Designing a nanobody against ribosomal protein uS17

The target is bacterial uS17, an RNA-binding protein of the small ribosomal subunit. The site is a patch of beta strands and adjoining loops, where lysines and arginines lie among methionines and aromatic side chains. Every structure and every effect on binding described here is computed rather than measured.

Target sequence: MAEPNPPHSQIPPPVPAAYTRGSRKTRTGEVISSSMNKTIVVRTVTRVPHPKFGKIVSQMKKFYVHDEANKAKTGDTVRIMETRPLSKLKRWRLVEIIQK

Starting nanobody (VHH) sequence: QVQLVESGGGLAKPGGSLRLSCVATGTIISLYNMGWYRQAPGKDRELVAEILRSGTLVYADSVKGRFTISRDDAKNAVYLQMSDLKSEDTAVYYCNIDNLDGDEPPYDPFEYWGQGTRVTVSS

Predicted complex (target, then binder):
């Protein structure tokens, strides 16, 4: 398990750069569909402490991800990055295929 | 306990039509995203069509203009109207329901799948 998040909540600093509009989140997940043109469906599973009980729980999320070159295929592990909204659904883009 | 029961699969000729139905019990479908995936022999499961709780429709590129997903809240059911069927549409079709959309990770993730209904399109 990676170390806990920095304790930014103890003495809250000024808004960090990661909080600003220019910061972009990244995620790693598995492609669960590549049946759309320039769009893949990616599922992520993240293990985090429950905010109330502290136990580690799994969080699951599904993203509609822009894949301009149609590179990724179902089953690939990919890295995705938050981007400006490309449509109602697409706010993420493919950065790299980590594992095929 | 949530259950999804697909029906309406079968044998069709190229150019034909089928209507798949998925009836849900144990939940109210209007609160969730519902959709259809399919798995052809020897291939990975892929998204076919989805109707999000927001009303947004998603279709695989290969089925746009031929397939229509719809929802009937009174019957607690989702449908896939398939027209102009092609041999590449041959697959087992699975209904699914989830709440995994949006930007915030859900602490109470909800995802269920049906058992599948087979569609065969033979020339």
């Amino acid at each position: 398990m990676a170390e806990p998040n920095p304790p930014h909540s103890q003495i809250p600093p000024p808004v960090p750069a990661a909080y600003t509009r220019g910061s972009r989140k990244t995620r790693t997940g598995e492609v669960i569909s590549s049946s759309m043109n320039k769009t893949i469906v990616v599922r992520t599973v993240t293990r985090v402490p429950h905010p109330k009980f502290g136990k580690i729980v799994s969080q699951m999320k599904k993203f509609y991800v822009h894949d301009e070159a149609n590179k990724a295929k179902t089953g690939d592990t990919v890295r995705i990055m938050e981007t400006r909204p490309l449509s109602k659904l697409k706010r993420w883009r493919l950065v790299e295929i980590i594992q095929k | 306990q949530v259950q999804l029961v697909e029906s309406g699969g079968g044998l069709a000729k190229p150019g034909g039509s089928l209507r798949l139905s998925c009836v849900a019990t144990g939940t109210i479908i209007s609160l969730y995203n519902m959709g259809w995936y399919r798995q052809a022999p020897g291939k990975d499961r892929e998204l076919v069509a989805e109707i999000l709780r927001s009303g947004t429709l998603v279709y695989a590129d290969s089925v746009k203009g031929r397939f229509t997903i719809s929802r009937d809240d009174a019957k607690n059911a989702v449908y896939l109207q398939m027209s102009d069927l092609k041999s590449e549409d041959t697959a087992v079709y699975y209904c699914n329901i989830d709440n995994l959309d949006g930007d915030e990770p859900p602490y109470d993730p909800f995802e269920y799948w049906g058992q599948g209904t087979r569609v065969t399109v033979s020339s």

Residues are numbered sequentially along each chain, not by an antibody scheme. In the starting model, the binder's CDR3 runs along the target strand from Gln59 to Lys62, its CDR2 faces target Lys62, Tyr64 and Leu89, and its framework meets the target stretch from Ser33 to Asn37. All mutations are in the binder, and each candidate is made from and compared with the best design so far, initially the starting sequence.

Candidate 1. Glu50Ala, Thr56Val and Tyr107Leu together rank far lower, and no reliable bound structure emerges. In CDR2, Glu50 forms a salt bridge with target Lys62 and a hydrogen bond with Tyr64, while Thr56 rests against target Leu89. Tyr107 in CDR3 lies on target Pro51 and Gln59. Alanine can make neither of the glutamate's interactions, which is a plausible cause, but the three changes cannot be separated here.

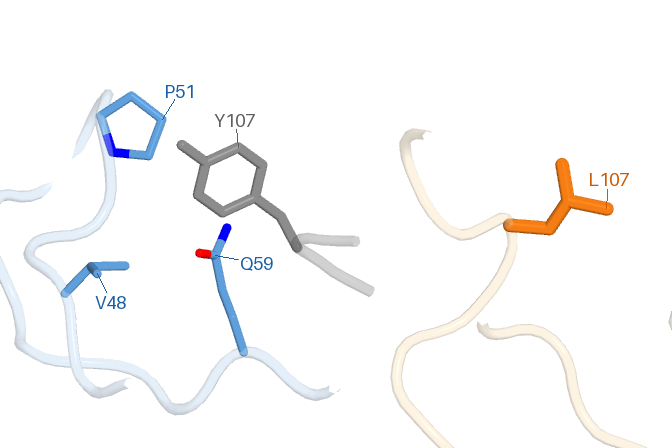
Tyr107Leu laid onto the earlier design's pose near target Val48, Pro51 and Gln59, with the old side chain in gray, the new one in orange and target residues in blue. The close-ups each come from a single predicted structure, whose polar contacts are dashed; the discussion ignores those that don't recur across predictions.

Candidate 2. Leu100Asp underperforms badly in silico and leaves the binder without a credible pose. Leu100, in CDR3, sits against target Met60, Lys61 and Lys62, and its backbone hydrogen-bonds to that of Lys62. An acid might seem suited to two lysines, but much of a lysine side chain is hydrocarbon. The likely problem is that a short, charged group cannot replace leucine's nonpolar packing.

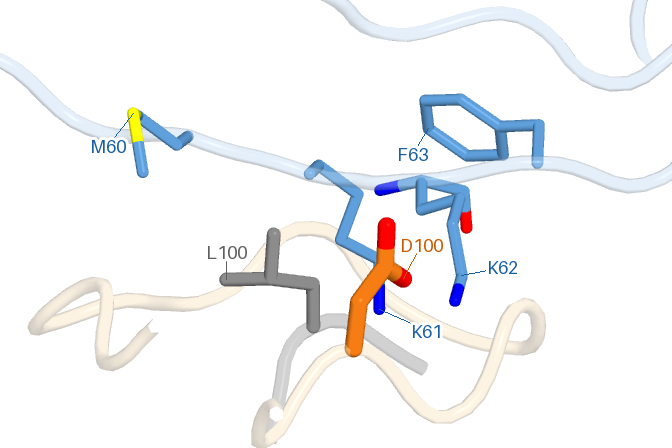
Leu100Asp laid onto the earlier pose beside target Met60, Lys61, Lys62 and Phe63.

Candidate 3. With Glu50Asp, predicted affinity falls. Aspartate keeps both the salt bridge to target Lys62 and the hydrogen bond to Tyr64, so the contacts do not explain the decline. Being one methylene shorter, it may reach these partners less comfortably in this design.

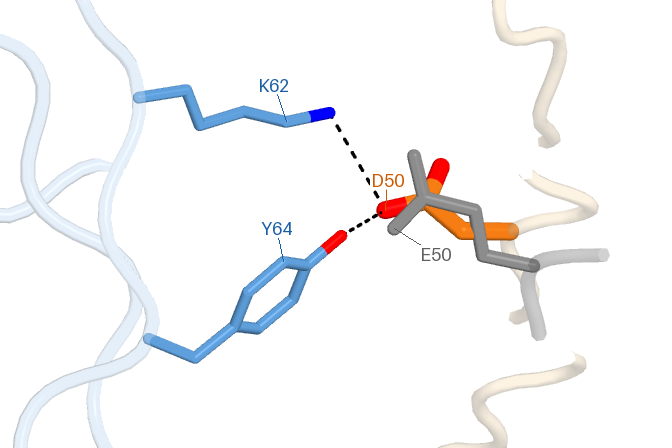
Glu50Asp with target Lys62 and Tyr64.

Candidate 4. Thr56Arg with Pro106Ser ranks much worse, and the model cannot place the binder with confidence. Thr56 ordinarily contacts target Leu89, whereas Pro106 in CDR3 only grazes target Gln59 and Met60. One mutation adds bulk and positive charge, the other loosens the loop, and either could be responsible.

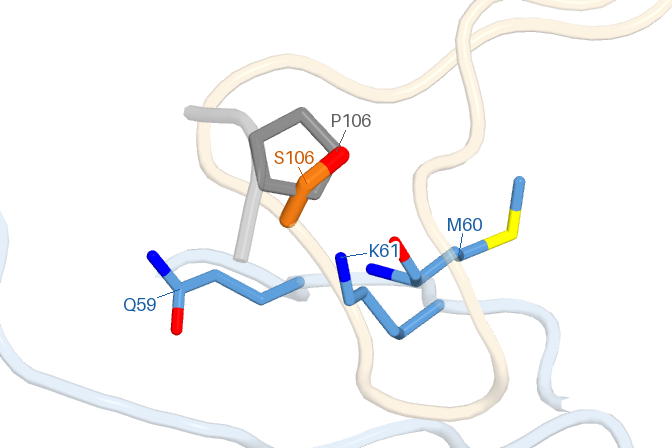
Pro106Ser laid onto the earlier pose near target Gln59, Met60 and Lys61.

Candidate 5. Thr56Arg alone is predicted to diminish binding sharply, again with no dependable pose. This mutation is therefore enough to account for candidate 4, and the effect of Pro106Ser remains unknown. Arginine probably fits poorly where the small threonine meets target Leu89, and the neighboring target Lys88 may repel it.

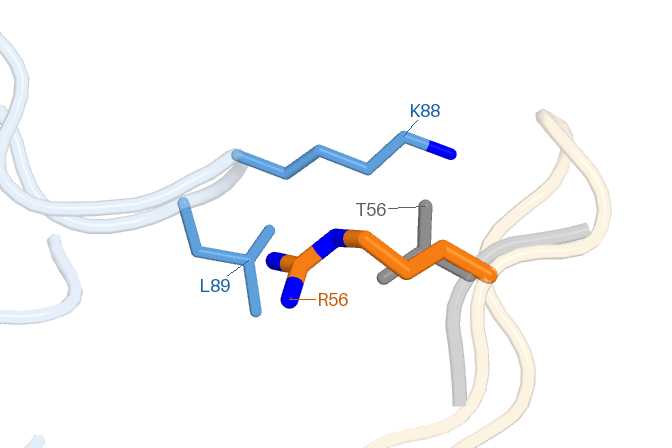
Thr56Arg laid onto the earlier pose next to target Lys88 and Leu89.

Candidate 6. The combination of Glu50Leu, Leu52Ala and Leu100Val ranks far lower and yields no convincing complex. It removes the acid that pairs with target Lys62 and Tyr64, trims a CDR2 leucine that leans on target Leu89, and shortens the side chain lying along target Met60 to Lys62. Each could cost something, and none can be singled out.

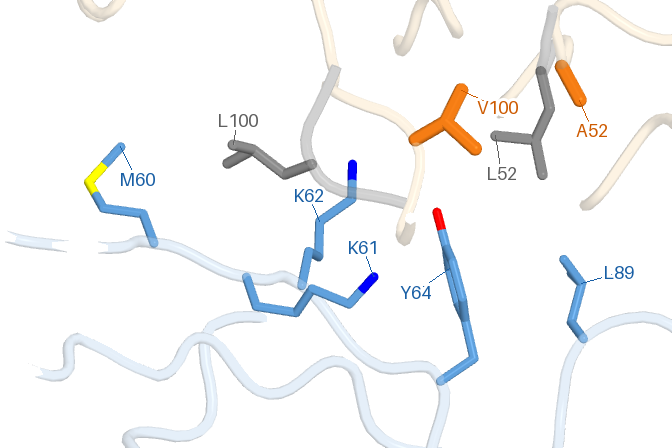
Leu100Val and Leu52Ala laid onto the earlier pose, with target Met60, Lys61, Lys62, Tyr64 and Leu89.

Candidate 7. Glu50Asp paired with Tyr107Leu ranks worse. Asp50 again reaches target Lys62 and Tyr64. Leu107 keeps the tyrosine's contact with target Pro51 but loses Gln59, and binder Tyr37 comes to rest on target Ile32. Since Glu50Asp already lowers the ranking alone, there is no clear extra penalty from the leucine. The pose also survives, suggesting that Tyr107Leu is not by itself what undoes candidate 1.

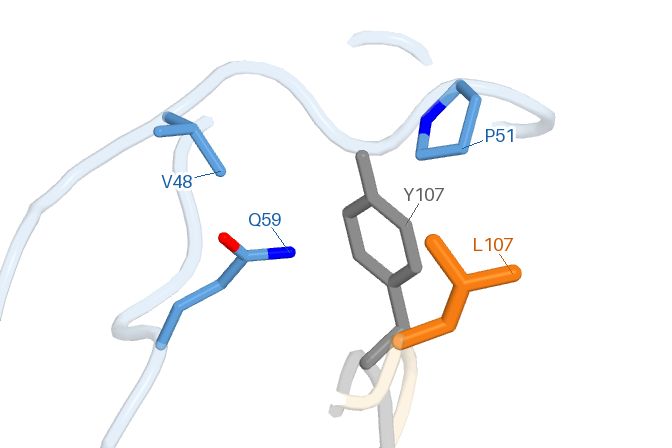
Tyr107Leu with target Val48, Pro51 and Gln59.

Candidate 8. Predicted affinity falls steeply with Tyr59Leu, Asp98Leu and Pro105Gly, and the binder's placement becomes uncertain. Tyr59 in CDR2 only brushes target Met36. In CDR3, Asp98 makes a salt bridge with target Lys62, and Pro105 lies against target Gln59. Losing that charge pair is a reasonable suspect, although a flexible glycine could also unsettle the loop.

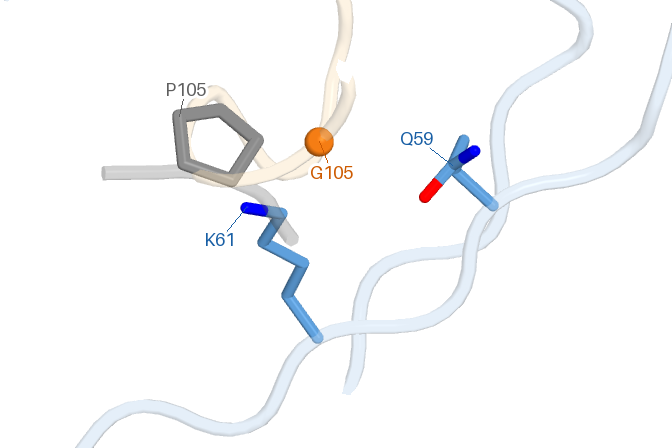
Pro105Gly near target Gln59 and Lys61.

Candidate 9. Three aromatic substitutions in CDR3, Leu100Tyr, Asp103Trp and Glu111Trp, underperform by a wide margin in silico, with no trustworthy pose. They enlarge the residue on target Met60 to Lys62, replace an acid at the fringe of target Lys61, and remove Glu111's salt bridge to target Arg43. Crowding and the loss of negative charge against a basic surface may both contribute.

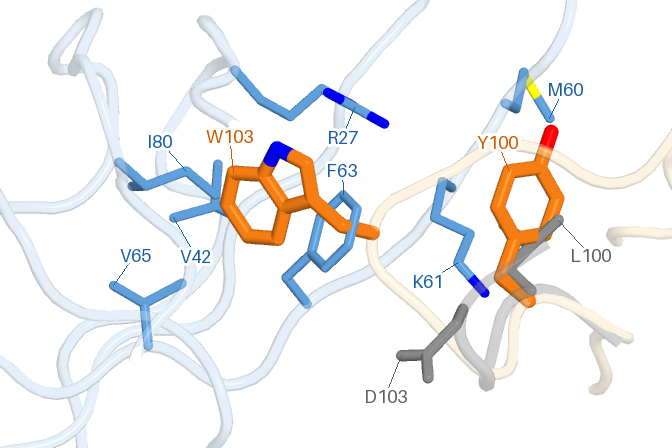
Leu100Tyr and Asp103Trp laid onto the earlier pose, among target residues including Arg27, Met60, Lys61 and Phe63.

Candidate 10. Leu100Glu with Glu111Met ranks far worse, and once more no binding mode is well defined. An acid replaces the leucine against target Met60, Lys61 and Lys62, while a neutral side chain replaces the partner of target Arg43. The result agrees with candidate 2 in disfavoring an acid at position 100, though the missing salt bridge may share the blame. The starting sequence is still the best design so far.

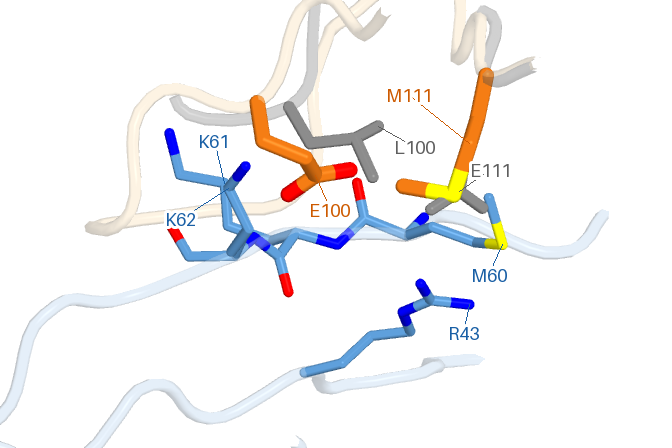
Leu100Glu and Glu111Met laid onto the earlier pose, with target Arg43, Met60, Lys61 and Lys62.

Candidate 11. Asp101Phe with Pro109Ser, both in CDR3, ranks higher. Asp101 engages target Lys61 through a backbone hydrogen bond, whereas Phe101 gives that up and packs against target Lys62 and Tyr64, surfaces well suited to an aromatic ring. Ser109 preserves the proline's contact with target Met60 and adds a hydrogen bond to that residue's backbone. Nearby, the backbone of binder Pro106 gains a hydrogen bond to target Gln59 as Pro105 eases away from it. Either mutation could supply the gain, and both are carried forward.

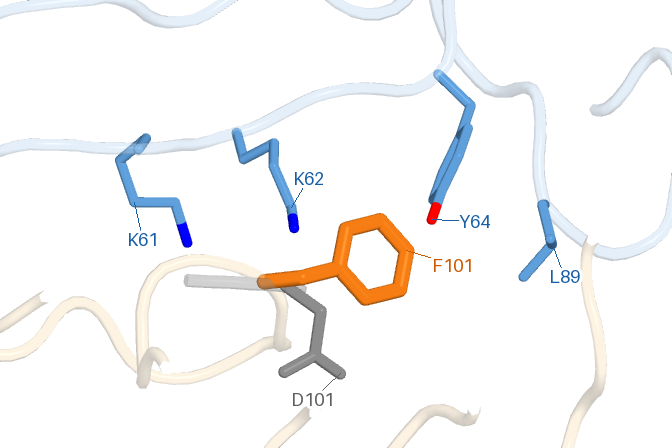
Asp101Phe with target Lys61, Lys62, Tyr64 and Leu89.

Candidate 12. Val58Ala is predicted to boost binding. This CDR2 valine touches target Met36 and Tyr64, and alanine keeps only Tyr64. Framework Asp61 also loses its packing on target Met36 and a hydrogen bond to the backbone of Asn37. Lost contacts do not explain an improvement, but the smaller side chain may let the surfaces settle together with less strain. The best design so far now includes Ala58.

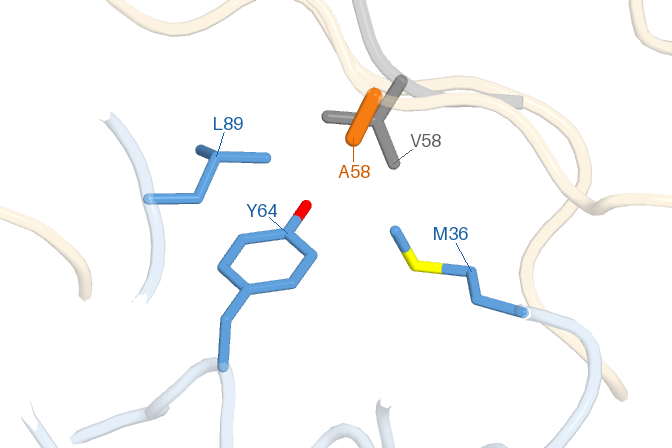
Val58Ala with target Met36, Tyr64 and Leu89.

Candidate 13. Leu57Thr ranks lower. Both side chains at this CDR2 position make only glancing contact with target Leu89, and binder Asp61 actually recovers its interactions with target Met36 and Asn37. The cause is not visible at the interface and may lie in how leucine supports CDR2 itself. Leu57 stays.

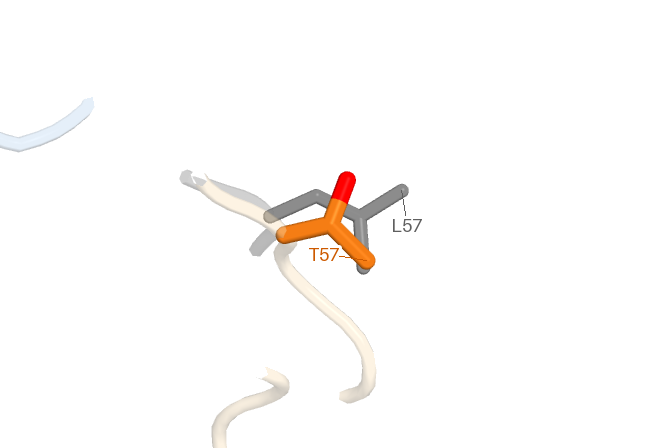
Leu57Thr, with no target residue close enough to be drawn.

Candidate 14. Tyr59Trp leaves predicted affinity essentially unchanged. Like tyrosine, tryptophan only skims target Met36, so the larger ring appears to find nothing more to pack against. The mutation is not kept.

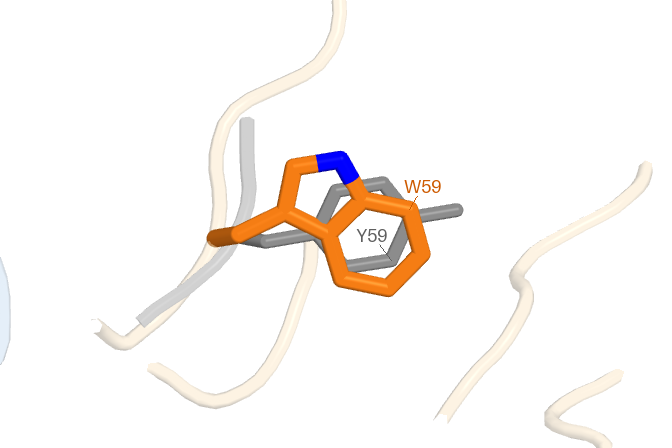
Tyr59Trp, with no target residue near enough to show.

Candidate 15. Pro105Asp with Tyr107Asp ranks about level with the best design so far. Position 105 stays at the margin of target Gln59 and Lys61. Tyr107, which by now rests on target Val48 and Pro51, becomes an aspartate that scarcely reaches Pro51. Either that packing matters little, or extra negative charge near a basic target offsets its loss. Neither mutation is carried forward.

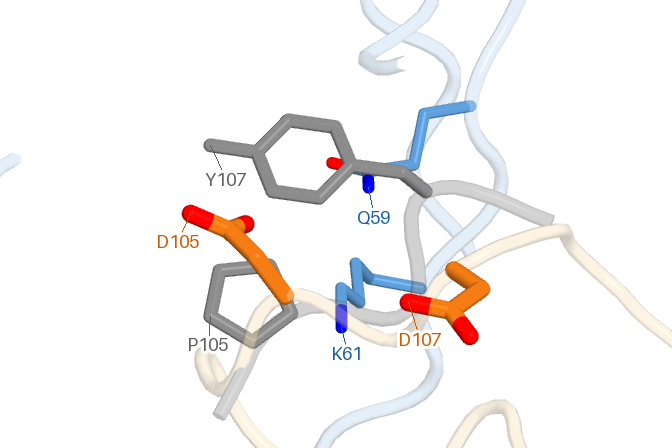
Tyr107Asp and Pro105Asp near target Gln59 and Lys61, with the old binder laid onto the new pose.

Candidate 16. Leu100Trp underperforms in silico. Tryptophan retains leucine's packing on target Met60 to Lys62 and the backbone hydrogen bond, and it extends to target Arg43. However, binder Glu111 loses its salt bridge to that arginine, and Phe101 loses target Tyr64. New contacts from binder Leu52, Pro105 and Tyr107, to target Tyr64, Gln59 and Val57 respectively, do not compensate. The large ring seems to gain surface at its neighbors' expense.

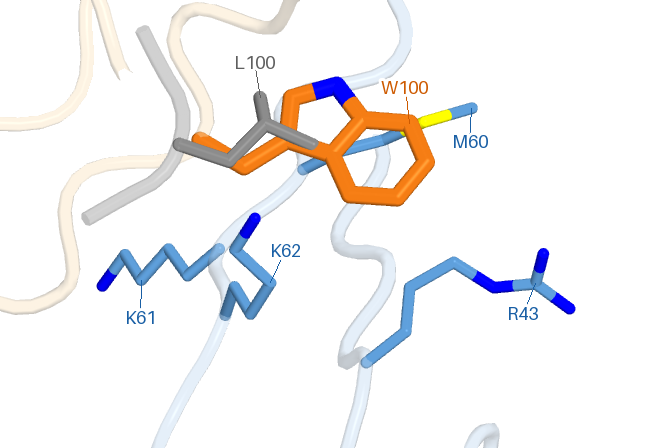
Leu100Trp with target Arg43, Met60, Lys61 and Lys62.

Candidate 17. For Leu57Asn with Leu100Tyr, predicted affinity falls a long way. Asn57 has no persistent contact with the target, giving up leucine's light touch on Leu89. Tyr100 keeps the leucine's interactions and also reaches target Arg43, while binder Asp61 picks up target Met36 and Tyr107 picks up target His50. These contacts do not account for the drop. A polar residue at 57 and an aromatic at 100 each rank lower in candidates 13 and 16, so both mutations may contribute.

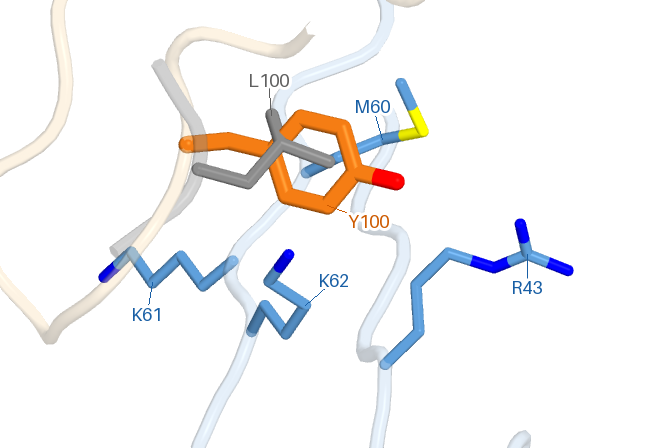
Leu100Tyr with target Arg43, Met60, Lys61 and Lys62.

Candidate 18. Glu50Asp, Thr56Ser and Tyr59Phe, all in CDR2, together outperform the best design so far in silico. Asp50 keeps the hydrogen bond to target Tyr64 but no longer forms a salt bridge with Lys62. Ser56 only grazes target Leu89, where threonine packs on both Lys88 and Leu89. Phe59 remains at the edge of target Met36, and binder Asp61 regains its packing there. The contacts offer no clear reason for the gain. Glu50Asp ranks lower on the starting sequence, so either its effect depends on context or the other mutations outweigh it. All three are kept.

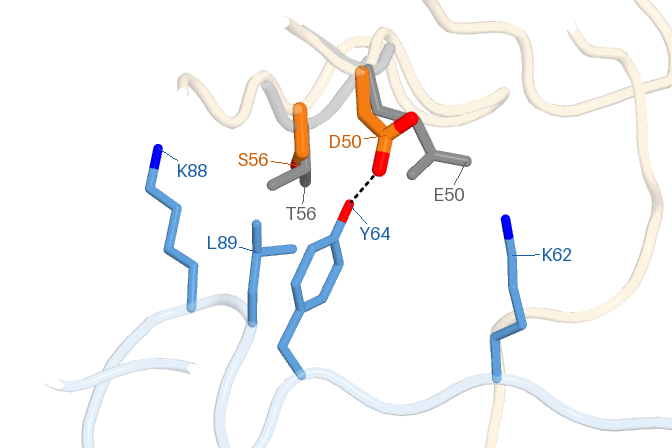
Glu50Asp and Thr56Ser with target Lys62, Tyr64, Lys88 and Leu89.

Candidate 18 is the best design overall, carrying Glu50Asp, Thr56Ser, Val58Ala, Tyr59Phe, Asp101Phe and Pro109Ser. It ranks far higher than the starting nanobody, and its interface is predicted with confidence.

Final sequence: QVQLVESGGGLAKPGGSLRLSCVATGTIISLYNMGWYRQAPGKDRELVADILRSGSLAFADSVKGRFTISRDDAKNAVYLQMSDLKSEDTAVYYCNIDNLFGDEPPYDSFEYWGQGTRVTVSS

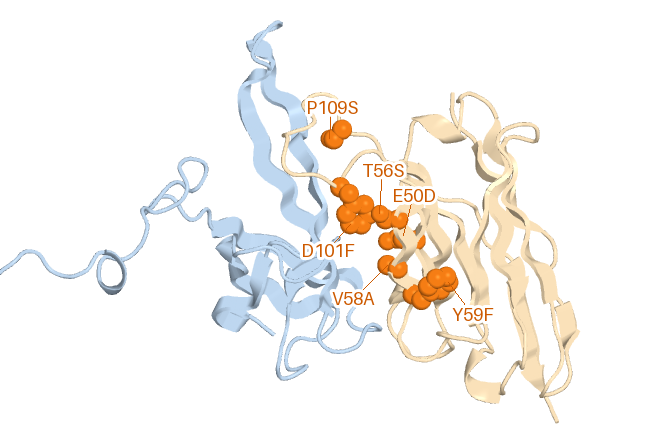
The whole final complex, with the target in pale blue, the binder in pale orange and the side chains that differ from the start as orange spheres.

Against this target, the predictions favor an interface built around the strand from Met60 to Tyr64. Binder position 100 does best as leucine, packing on target Met60 to Lys62 and pairing with the Lys62 backbone, and every replacement tried ranks lower, alone or in combination. Phe101, which ends up against target Lys62, Phe63 and Tyr64, is favored jointly with Ser109, which hydrogen-bonds to the backbone of target Ser58 and Met60.

Around this core, the higher-ranking designs keep acids at binder positions 98, 111 and 50, facing target Lys62, Arg43 and Tyr64 respectively. Every candidate that neutralizes one loses its pose, though always alongside other mutations. In CDR2, the predictions favor alanine at 58, leucine at 57 and a small residue at 56. Position 59 accepts different aromatics, and positions 105 and 107 tolerate substitution. Framework residues Asp44, Glu46, Leu47, Ala60 and Asp61 hold target Ser33 to Asn37 and Thr74, but their importance is untested.

The predictions argue against an acid or a large ring at 100, arginine at 56, a polar residue at 57, and removing the acids around the core. They also caution against judging a design by added contacts, since several candidates gain them and rank lower, while Val58Ala sheds some and ranks higher.